Biochemist: The site on this RelE/StbE family addiction module toxin from Parabacteroides is mostly helical, with aromatic rings lying beside glutamates. How does an antibody Fv cover the greasy groups while accommodating the charges? Here are the sequences.

Target: MEIVWSSFATEGLFSILEYVETDFGSRVSQRVYTDIMGYIETLTKFPNLGIHDDIFSTETLEVRYLLCKQNIIYYLIYKETIYLLSIANSNQSSDRIRKVIADYLRLYK

Starting Fv: VH: EVQLEESGPELVKPGASVKISCKASGYFFAVAQINWLRQKPGQGLEWIGWVRADFINYNEKFKDKATLTADTSSSIVYMHLSSLTSDDNAVYFCTRYRHHRGFDYWGEGTLLTVSS VL: DILMTQTPLSLPVSLGDQASISCRSSQSLINSDGNNRLEWYLQKPGQSPTLLIYKGSYRHSGVPDRFSGSGSGTDFTLKISRVEAEDLGVYYCFQSVDDMYTFGAGTKLEVK

Here is the predicted structure of the unmutated complex.
């Protein structure tokens, strides 16, 4: 199954890696990258691995999320494609994360 | 220490192609973008595109001119410029971009001269 | 594309003067994280550009405190409190708030 990255998901990943490198060094940042990318790769085989999100899901758009340690990966499945919506640290406000997802979904319908 | 080493100056004929490189060292290559910029003689800076791990983005203006690739195992980014004309005469910079800090490290620039 | 308009394009000064450079964007540069994706760069003659200010107002390491950035959203200003000879060159603003990164046209700071 194909994976398509939103700019919000890509930017979220970059932000996490930059903070981790600054605070914990390049070795830890590389491990975080490998862990997140490993979870995303697993979705190509097991797209329903994440937890269903009732707030953003519709009859035609199923939104799910994965927890990768302290990071949350939001995605949806549409027409045999996985769309990564957001990657963010779980310590962020749920209102901020919800706003980002809502803004993304508004752009795509 | 972070370093960006660009390949040396290029002198080429019109219609040719060239591949210039930027070797990054001193950091985990995937955490930051490597961007390419163009500066024509006496002119300002233009953004061409960036590479980060397997992600690539282009300025639409350059999509038919430039192709970016990376060898992540060696931490080298390549830019292939095709169908060269005198309009492509410029210095080409590689530079590292971090979203929380900007372009913090720069290559020395690669001078490209297209002459008949 | 986000248009970045710098004014003035040329700024002649006497050494010791205060200098002020404006950058205006056609769209807000505030990212989803609440930060401005606006930087200022100086390019001295014959050199690669160097970073001065990031997030609109934070000085990069090693940048003298005579440089200050201010503004938010669409209007940004770079100020130099006392221009020194080493400050001469071309100043660029830059945005990365969307996928199409753009530079301003540049402001040449030069001696009268």
């Amino acid at each position: 199954m194909e994976i398509v990255w939103s700019s919000f998901a890509t930017e979220g990943l970059f932000s996490i890696l930059e903070y981790v490198e600054t605070d914990f060094g390049s070795r830890v940042s590389q491990r975080v990258y490998t862990d997140i990318m490993g979870y995303i790769e697993t979705l190509t085989k097991f797209p329903n691995l994440g937890i269903h999100d009732d707030i953003f899901s519709t009859e035609t758009l199923e939104v799910r999320y994965l927890l990768c340690k302290q990071n949350i990966i939001y995605y949806l499945i549409y027409k045999e494609t996985i769309y990564l919506l957001s990657i963010a640290n779980s310590n962020q406000s749920s209102d901020r994360i919800r706003k980002v997802i809502a803004d993304y979904l508004r752009l795509y319908k | 220490e972070v370093q960006l080493e660009e390949s040396g100056p290029e002198l080429v004929k019109p219609g040719a192609s060239v591949k210039i490189s930027c070797k990054a060292s001193g950091y985990f290559f995937a955490v930051a973008q490597i961007n390419w910029l163009r500066q024509k003689p006496g002119q300002g800076l233009e953004w061409i595109g960036w590479v980060r791990a397997d992600f690539i983005n282009y300025n639409e203006k350059f999509k038919d001119k430039a192709t970016l690739t990376a060898d992540t195992s060696s931490s080298i980014v390549y830019m292939h410029l095709s169908s060269l004309t005198s309009d492509d005469n410029a210095v080409y910079f590689c530079t590292r971009y971090r979203h929380h800090r900007g372009f913090d490290y720069w290559g020395e620039g690669t001078l490209l001269t297209v002459s008949s | 594309d986000i248009l970045m308009t710098q004014t003035p394009l040329s700024l002649p000064v006497s050494l010791g003067d205060q200098a002020s450079i404006s950058c205006r964007s056609s769209q807000s540069l505030i990212n989803s994280d609440g930060n401005n994706r606006l930087e200022w760069y100086l390019q001295k003659p014959g050199q690669s550009p160097t970073l001065l200010i990031y997030k609109g107002s934070y000085r990069h390491s090693g940048v003298p405190d005579r440089f200050s950035g201010s503004g938010s959203g669409t209007d940004f200003t770079l100020k130099i409190s006392r221009v020194e000879a080493e400050d001469l060159g071309v100043y660029y603003c830059f945005q990365s708030v969307d996928d199409m990164y753009t530079f301003g046209a540049g402001t040449k700071l030069e001696v009268k």

Structural biologist: Every structure and effect we discuss comes from a computed model of the interface, with nothing measured. H: and L: mark the binder's heavy and light chains, and target residues have no prefix. Numbering runs sequentially along each chain.

Initially, H:F28 lies against S26, S29, Q30 and Y33, and H:V31 against L17 and E21. CDR-H2 meets W5 and F14, CDR-H3 meets S15, E18 and Y19, and CDR-L1 makes polar contacts with E11.

Biochemist: What happens with H:H100D and L:R37K?

Structural biologist: Predicted binding is about the same, so the starting sequence remains the working design. In CDR-H3, aspartate keeps the backbone hydrogen bond to E18, but loses histidine's contacts with S15 and Y19 and puts a negative charge near E18. In CDR-L1, lysine drops arginine's salt bridge to E11. New hydrogen bonds from H:R98 to T22 and the E18 backbone may compensate.

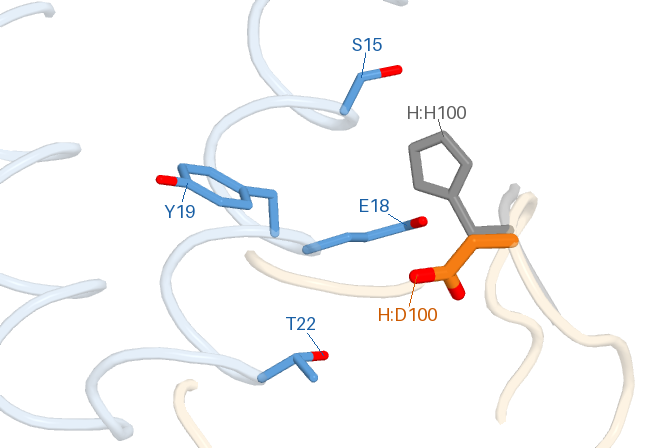
H:H100D is shown near S15, E18, Y19 and T22, with the old side chain gray, the new one orange and target residues blue. Here and below, any dashes link polar atoms that lie close in one sampled model; some don't hold up in repeat predictions, and the text doesn't count them.

Biochemist: And H:R52Q in CDR-H2?

Structural biologist: This mutant is predicted to bind more tightly and becomes the working design. Both side chains rest against F14, while H:H99 gains packing and a hydrogen bond with E18. A smaller, neutral amide may be easier to bury beside F14 than a charged arginine.

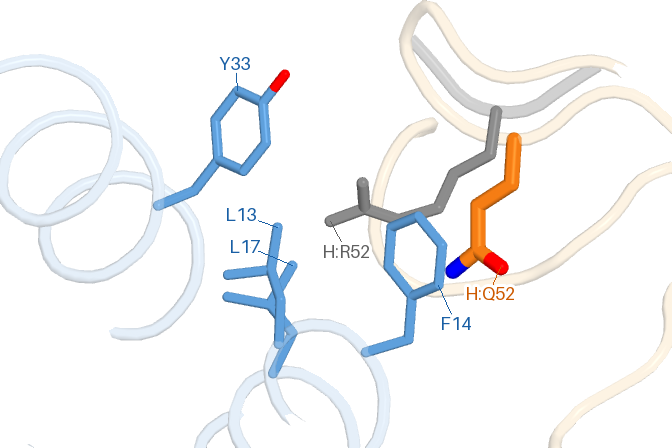
H:R52Q is shown with L13, F14, L17 and Y33.

Biochemist: How about H:F28L with L:D33I?

Structural biologist: The calculation strongly disfavors the pair. In the working design, H:F28 in CDR-H1 covers S29, Q30 and Y33, and L:D33 in CDR-L1 has a backbone hydrogen bond to R96. The mutant cannot be placed reliably on the target. Losing the broad ring could matter, but so could replacing aspartate with a greasy, branched residue.

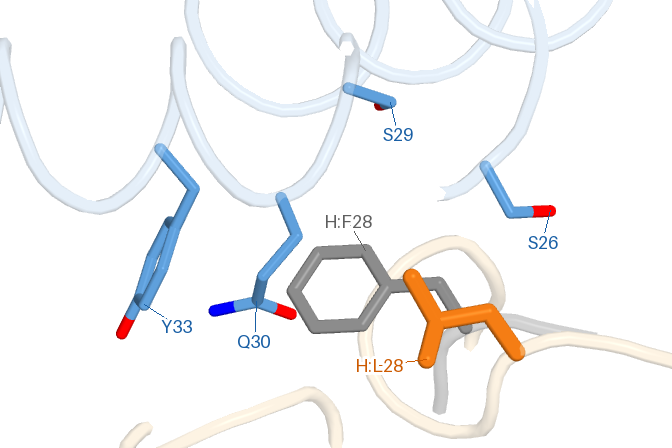
H:F28L appears beside S26, S29, Q30 and Y33.

Biochemist: What do H:F55D and L:D33E do together?

Structural biologist: Their predicted effect is strongly negative. H:F55 in CDR-H2 ordinarily sits against W5, T10 and F14, a largely nonpolar patch that would probably suit a carboxylate poorly. With no dependable bound structure, I cannot tell whether L:E33 keeps the bond to R96, or which mutation costs more.

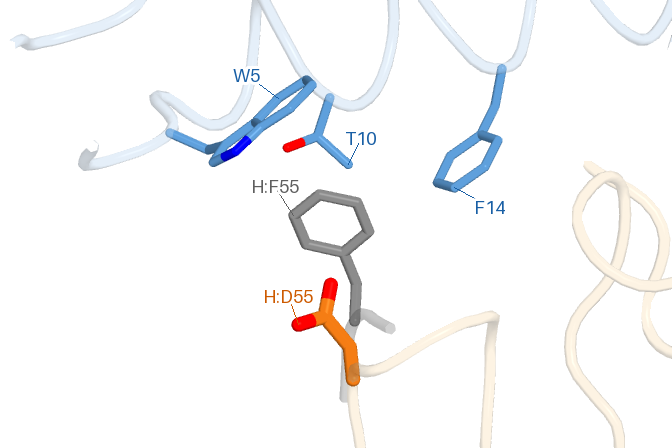
H:F55D is drawn with W5, T10 and F14.

Biochemist: What about H:Q52F?

Structural biologist: It is expected to be a much weaker binder. Glutamine contacts F14, but where the new ring goes is uncertain. Since arginine also fits here, I suspect the difficulty is a wide, rigid side chain. An aromatic neighbor does not guarantee room for stacking.

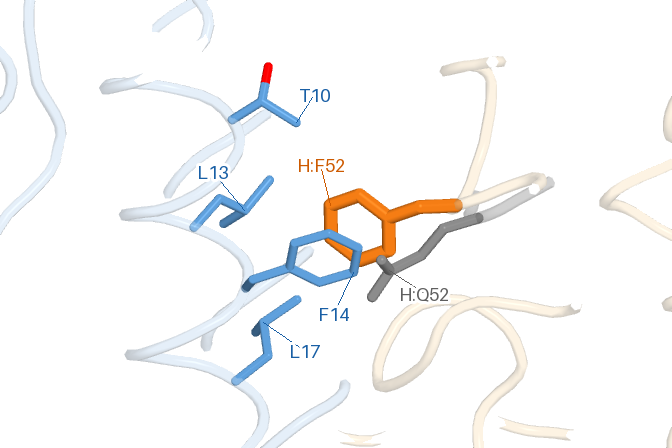
H:Q52F is shown among T10, L13, F14 and L17.

Biochemist: And H:A30G plus H:F55Y?

Structural biologist: Predicted binding is far weaker. Beforehand, H:A30 in CDR-H1 touches Y33 and H:F55 covers the W5 patch; afterward, no trustworthy arrangement emerges. Glycine removes a methyl and may loosen the loop, while tyrosine adds a hydroxyl that needs space and a polar partner. Either could be responsible.

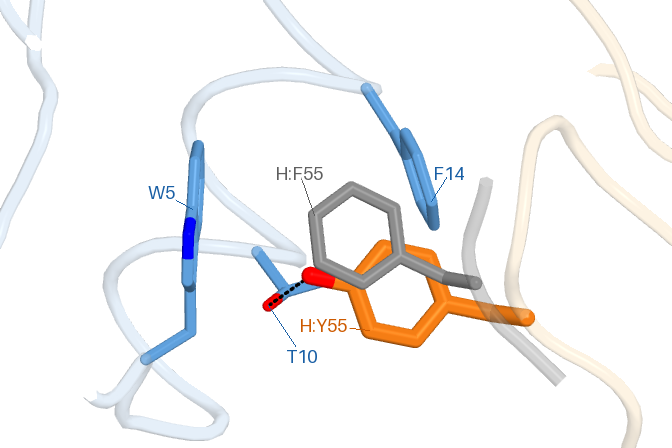
H:F55Y appears with W5, T10 and F14.

Biochemist: How does H:A53L fare?

Structural biologist: It is heavily disfavored by the calculation. This CDR-H2 alanine nestles against Y33. The leucine's contacts cannot be assigned with confidence, but so large an effect from one mutation suggests little room beyond a methyl group.

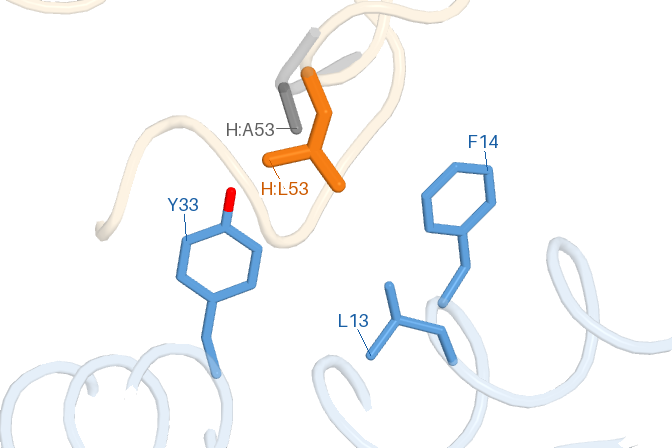
H:A53L is drawn beside L13, F14 and Y33.

Biochemist: What comes of H:F28Y with H:F55Q?

Structural biologist: A much weaker binder is expected. The phenylalanines normally cover the patches around Y33 and W5, respectively, and the model finds no convincing fit for the mutant. Both replacements add polar groups that may be costly to bury, though their effects cannot be separated.

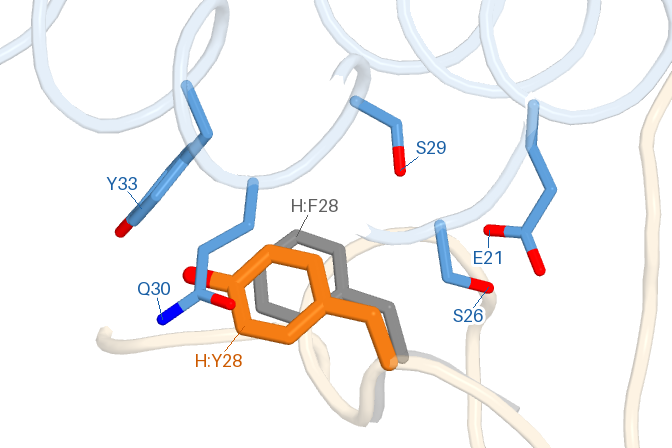
H:F28Y is shown with E21, S26, S29, Q30 and Y33.

Biochemist: How about H:H99M with L:D99T?

Structural biologist: The calculation favors this mutant, and both mutations join H:R52Q in the working design. In CDR-H3, histidine lies against F14 and E18, whereas methionine spans E11, F14 and S15. The backbone hydrogen bond to E18 survives, but the side-chain one goes, as do bonds from H:H100 to Y19 and L:N31 to E11. In CDR-L3, L:D99 only grazes S7, and threonine has no persistent contact.

Flexible nonpolar packing may outweigh the lost bonds, although removing a negative charge near an acidic surface could also help.

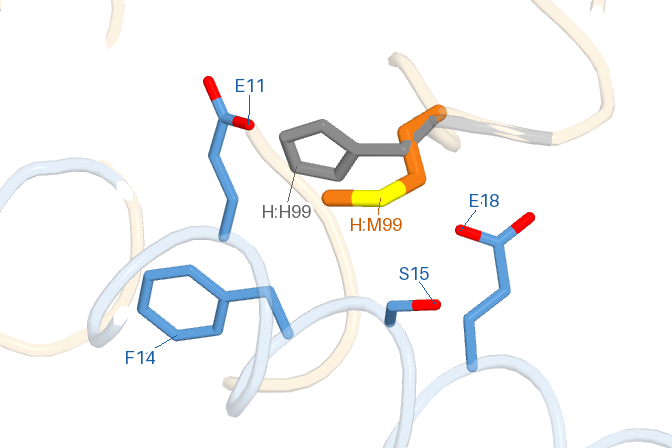
H:H99M appears alongside E11, F14, S15 and E18.

Biochemist: And H:Y97R?

Structural biologist: The predicted effect is essentially neutral, so tyrosine stays. Neither residue at this CDR-H3 position consistently reaches the target, which may explain the tolerance. H:W50 gains contact with F14, without evident benefit.

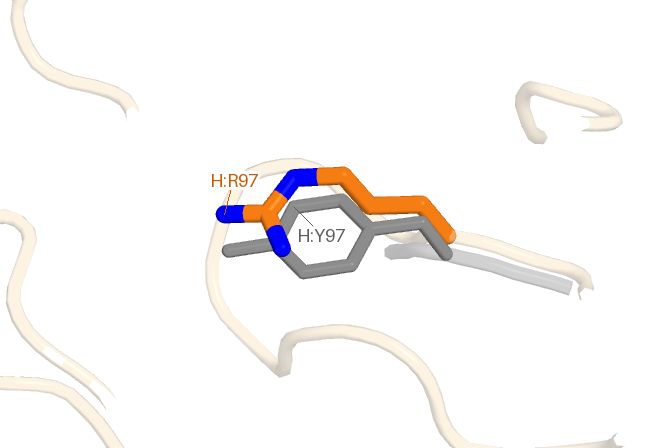
H:Y97R is shown with no target residue close enough to draw.

Biochemist: What does H:A53L do alongside H:H100Y?

Structural biologist: That combination is predicted to bind far more weakly. It alters the alanine against Y33 and the histidine that hydrogen-bonds to S15 and contacts E18 and Y19, leaving the bound geometry unresolved. H:A53L is already strongly disfavored alone, so we learn little about the tyrosine.

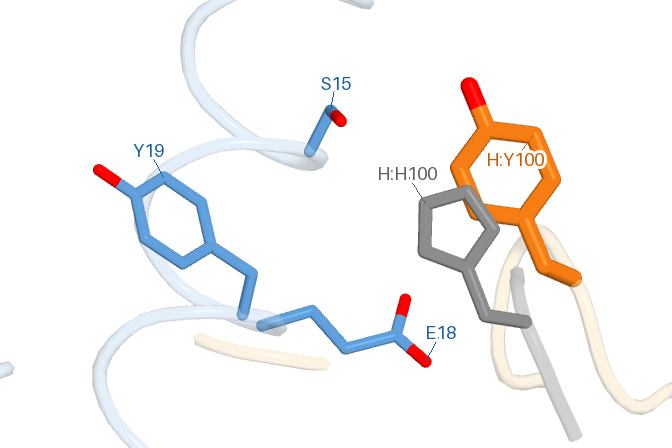
H:H100Y is drawn with S15, E18 and Y19.

Biochemist: What about H:Y27R and H:F55L?

Structural biologist: The predicted effect is large and negative. H:Y27 in CDR-H1 merely brushes E21 and S26, whereas H:F55 rests on W5, T10 and F14. That makes the lost phenyl ring my likelier suspect, but the mutant's placement is too uncertain to check, and arginine may contribute.

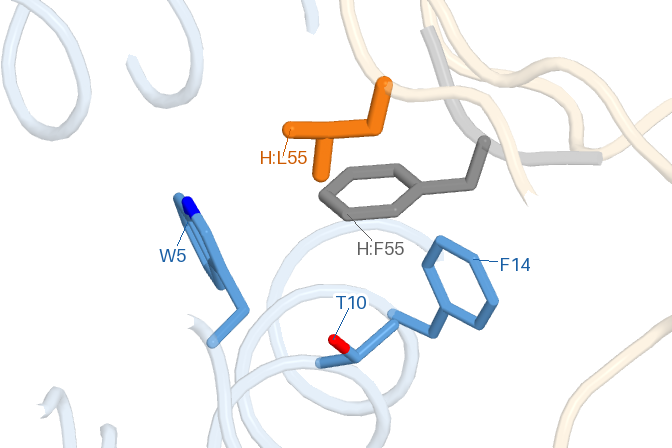
H:F55L appears beside W5, T10 and F14.

Biochemist: And H:R98K with L:S32Y?

Structural biologist: This is expected to be a stronger binder, and the working design takes both mutations. In CDR-H3, lysine preserves arginine's packing against E18 and adds a salt bridge to E21. In CDR-L1, tyrosine retains serine's backbone hydrogen bond to R96 and also reaches F8. H:V31 regains a contact with E18 too. Better charge placement, added aromatic packing or both could explain the gain.

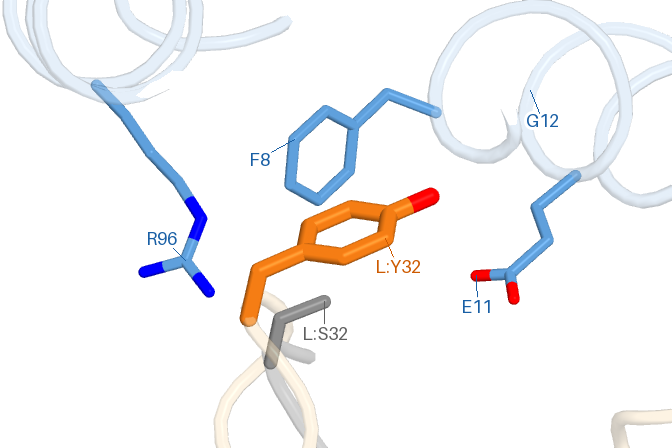
L:S32Y is shown with F8, E11, G12 and R96.

Biochemist: What happens with H:F28L and H:F55L?

Structural biologist: Together they are sharply disfavored by the calculation. H:L28 touches S26 and R27 instead of S29, Q30 and Y33, while H:L55 keeps W5 but loses T10 and F14. Elsewhere, H:V31 loses L17 and E18, and H:A53 loses F14. New contacts from H:Q33 to F14 and from H:W50 to T10 and F14 do not compensate. Leucine is still hydrophobic, so ring shape or reach probably matters at one or both positions.

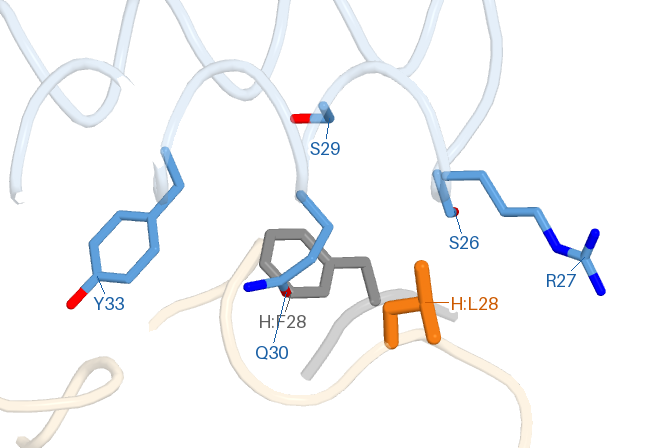
H:F28L is drawn among S26, R27, S29, Q30 and Y33.

Biochemist: How does H:V31Y fare?

Structural biologist: It is predicted to bind much more weakly, so valine stays. Both residues at this CDR-H1 position meet L17, E18 and E21, so the contacts do not explain the drop. Crowding by the larger ring is one possibility.

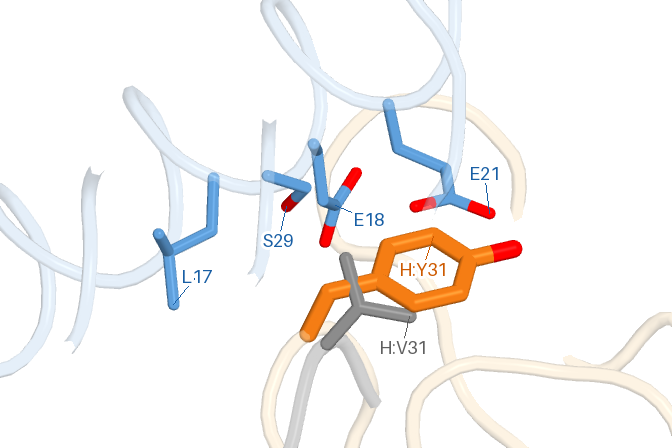
H:V31Y appears with L17, E18, E21 and S29.

Biochemist: Which design comes out best overall?

Structural biologist: The one carrying H:R52Q, H:R98K, H:H99M, L:S32Y and L:D99T. The calculation favors it greatly over the start, with moderate confidence in its modelled interface.

Final Fv: VH: EVQLEESGPELVKPGASVKISCKASGYFFAVAQINWLRQKPGQGLEWIGWVQADFINYNEKFKDKATLTADTSSSIVYMHLSSLTSDDNAVYFCTRYKMHRGFDYWGEGTLLTVSS VL: DILMTQTPLSLPVSLGDQASISCRSSQSLINYDGNNRLEWYLQKPGQSPTLLIYKGSYRHSGVPDRFSGSGSGTDFTLKISRVEAEDLGVYYCFQSVDTMYTFGAGTKLEVK

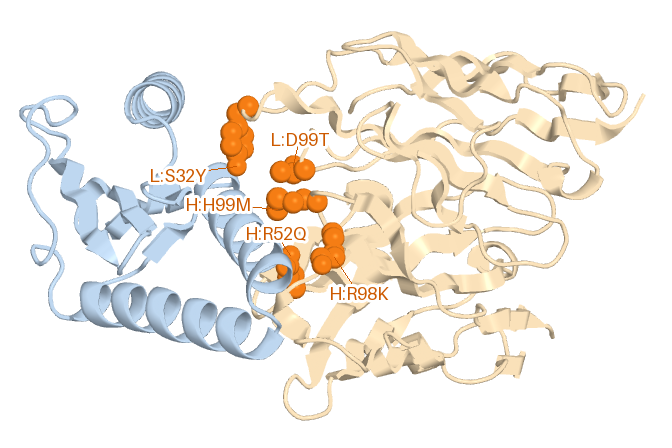
The whole final complex shows the target in pale blue, the binder in pale orange and side chains that differ from the start as orange spheres.

Biochemist: So what does this target want from a binder?

Structural biologist: The predictions favor phenylalanine at H:28 against Q30 and Y33, and at H:55 against W5, T10 and F14, though that evidence comes entirely from paired mutations. Single mutations support modest side chains nearby: valine at H:31, neutral glutamine at H:52 and alanine at H:53.

The favored design also has methionine at H:99 against F14, lysine at H:98 pairing with E21, and tyrosine at L:32 against F8, each introduced with a partner mutation. It retains backbone hydrogen bonds from CDR-H3 to E18, along with H:H100 at S15 and L:R37 at E11, although those two side chains appear replaceable.

The predictions argue against bulky rings at H:31 and H:52, leucine at H:53, and smaller or more polar substitutes for the two phenylalanines.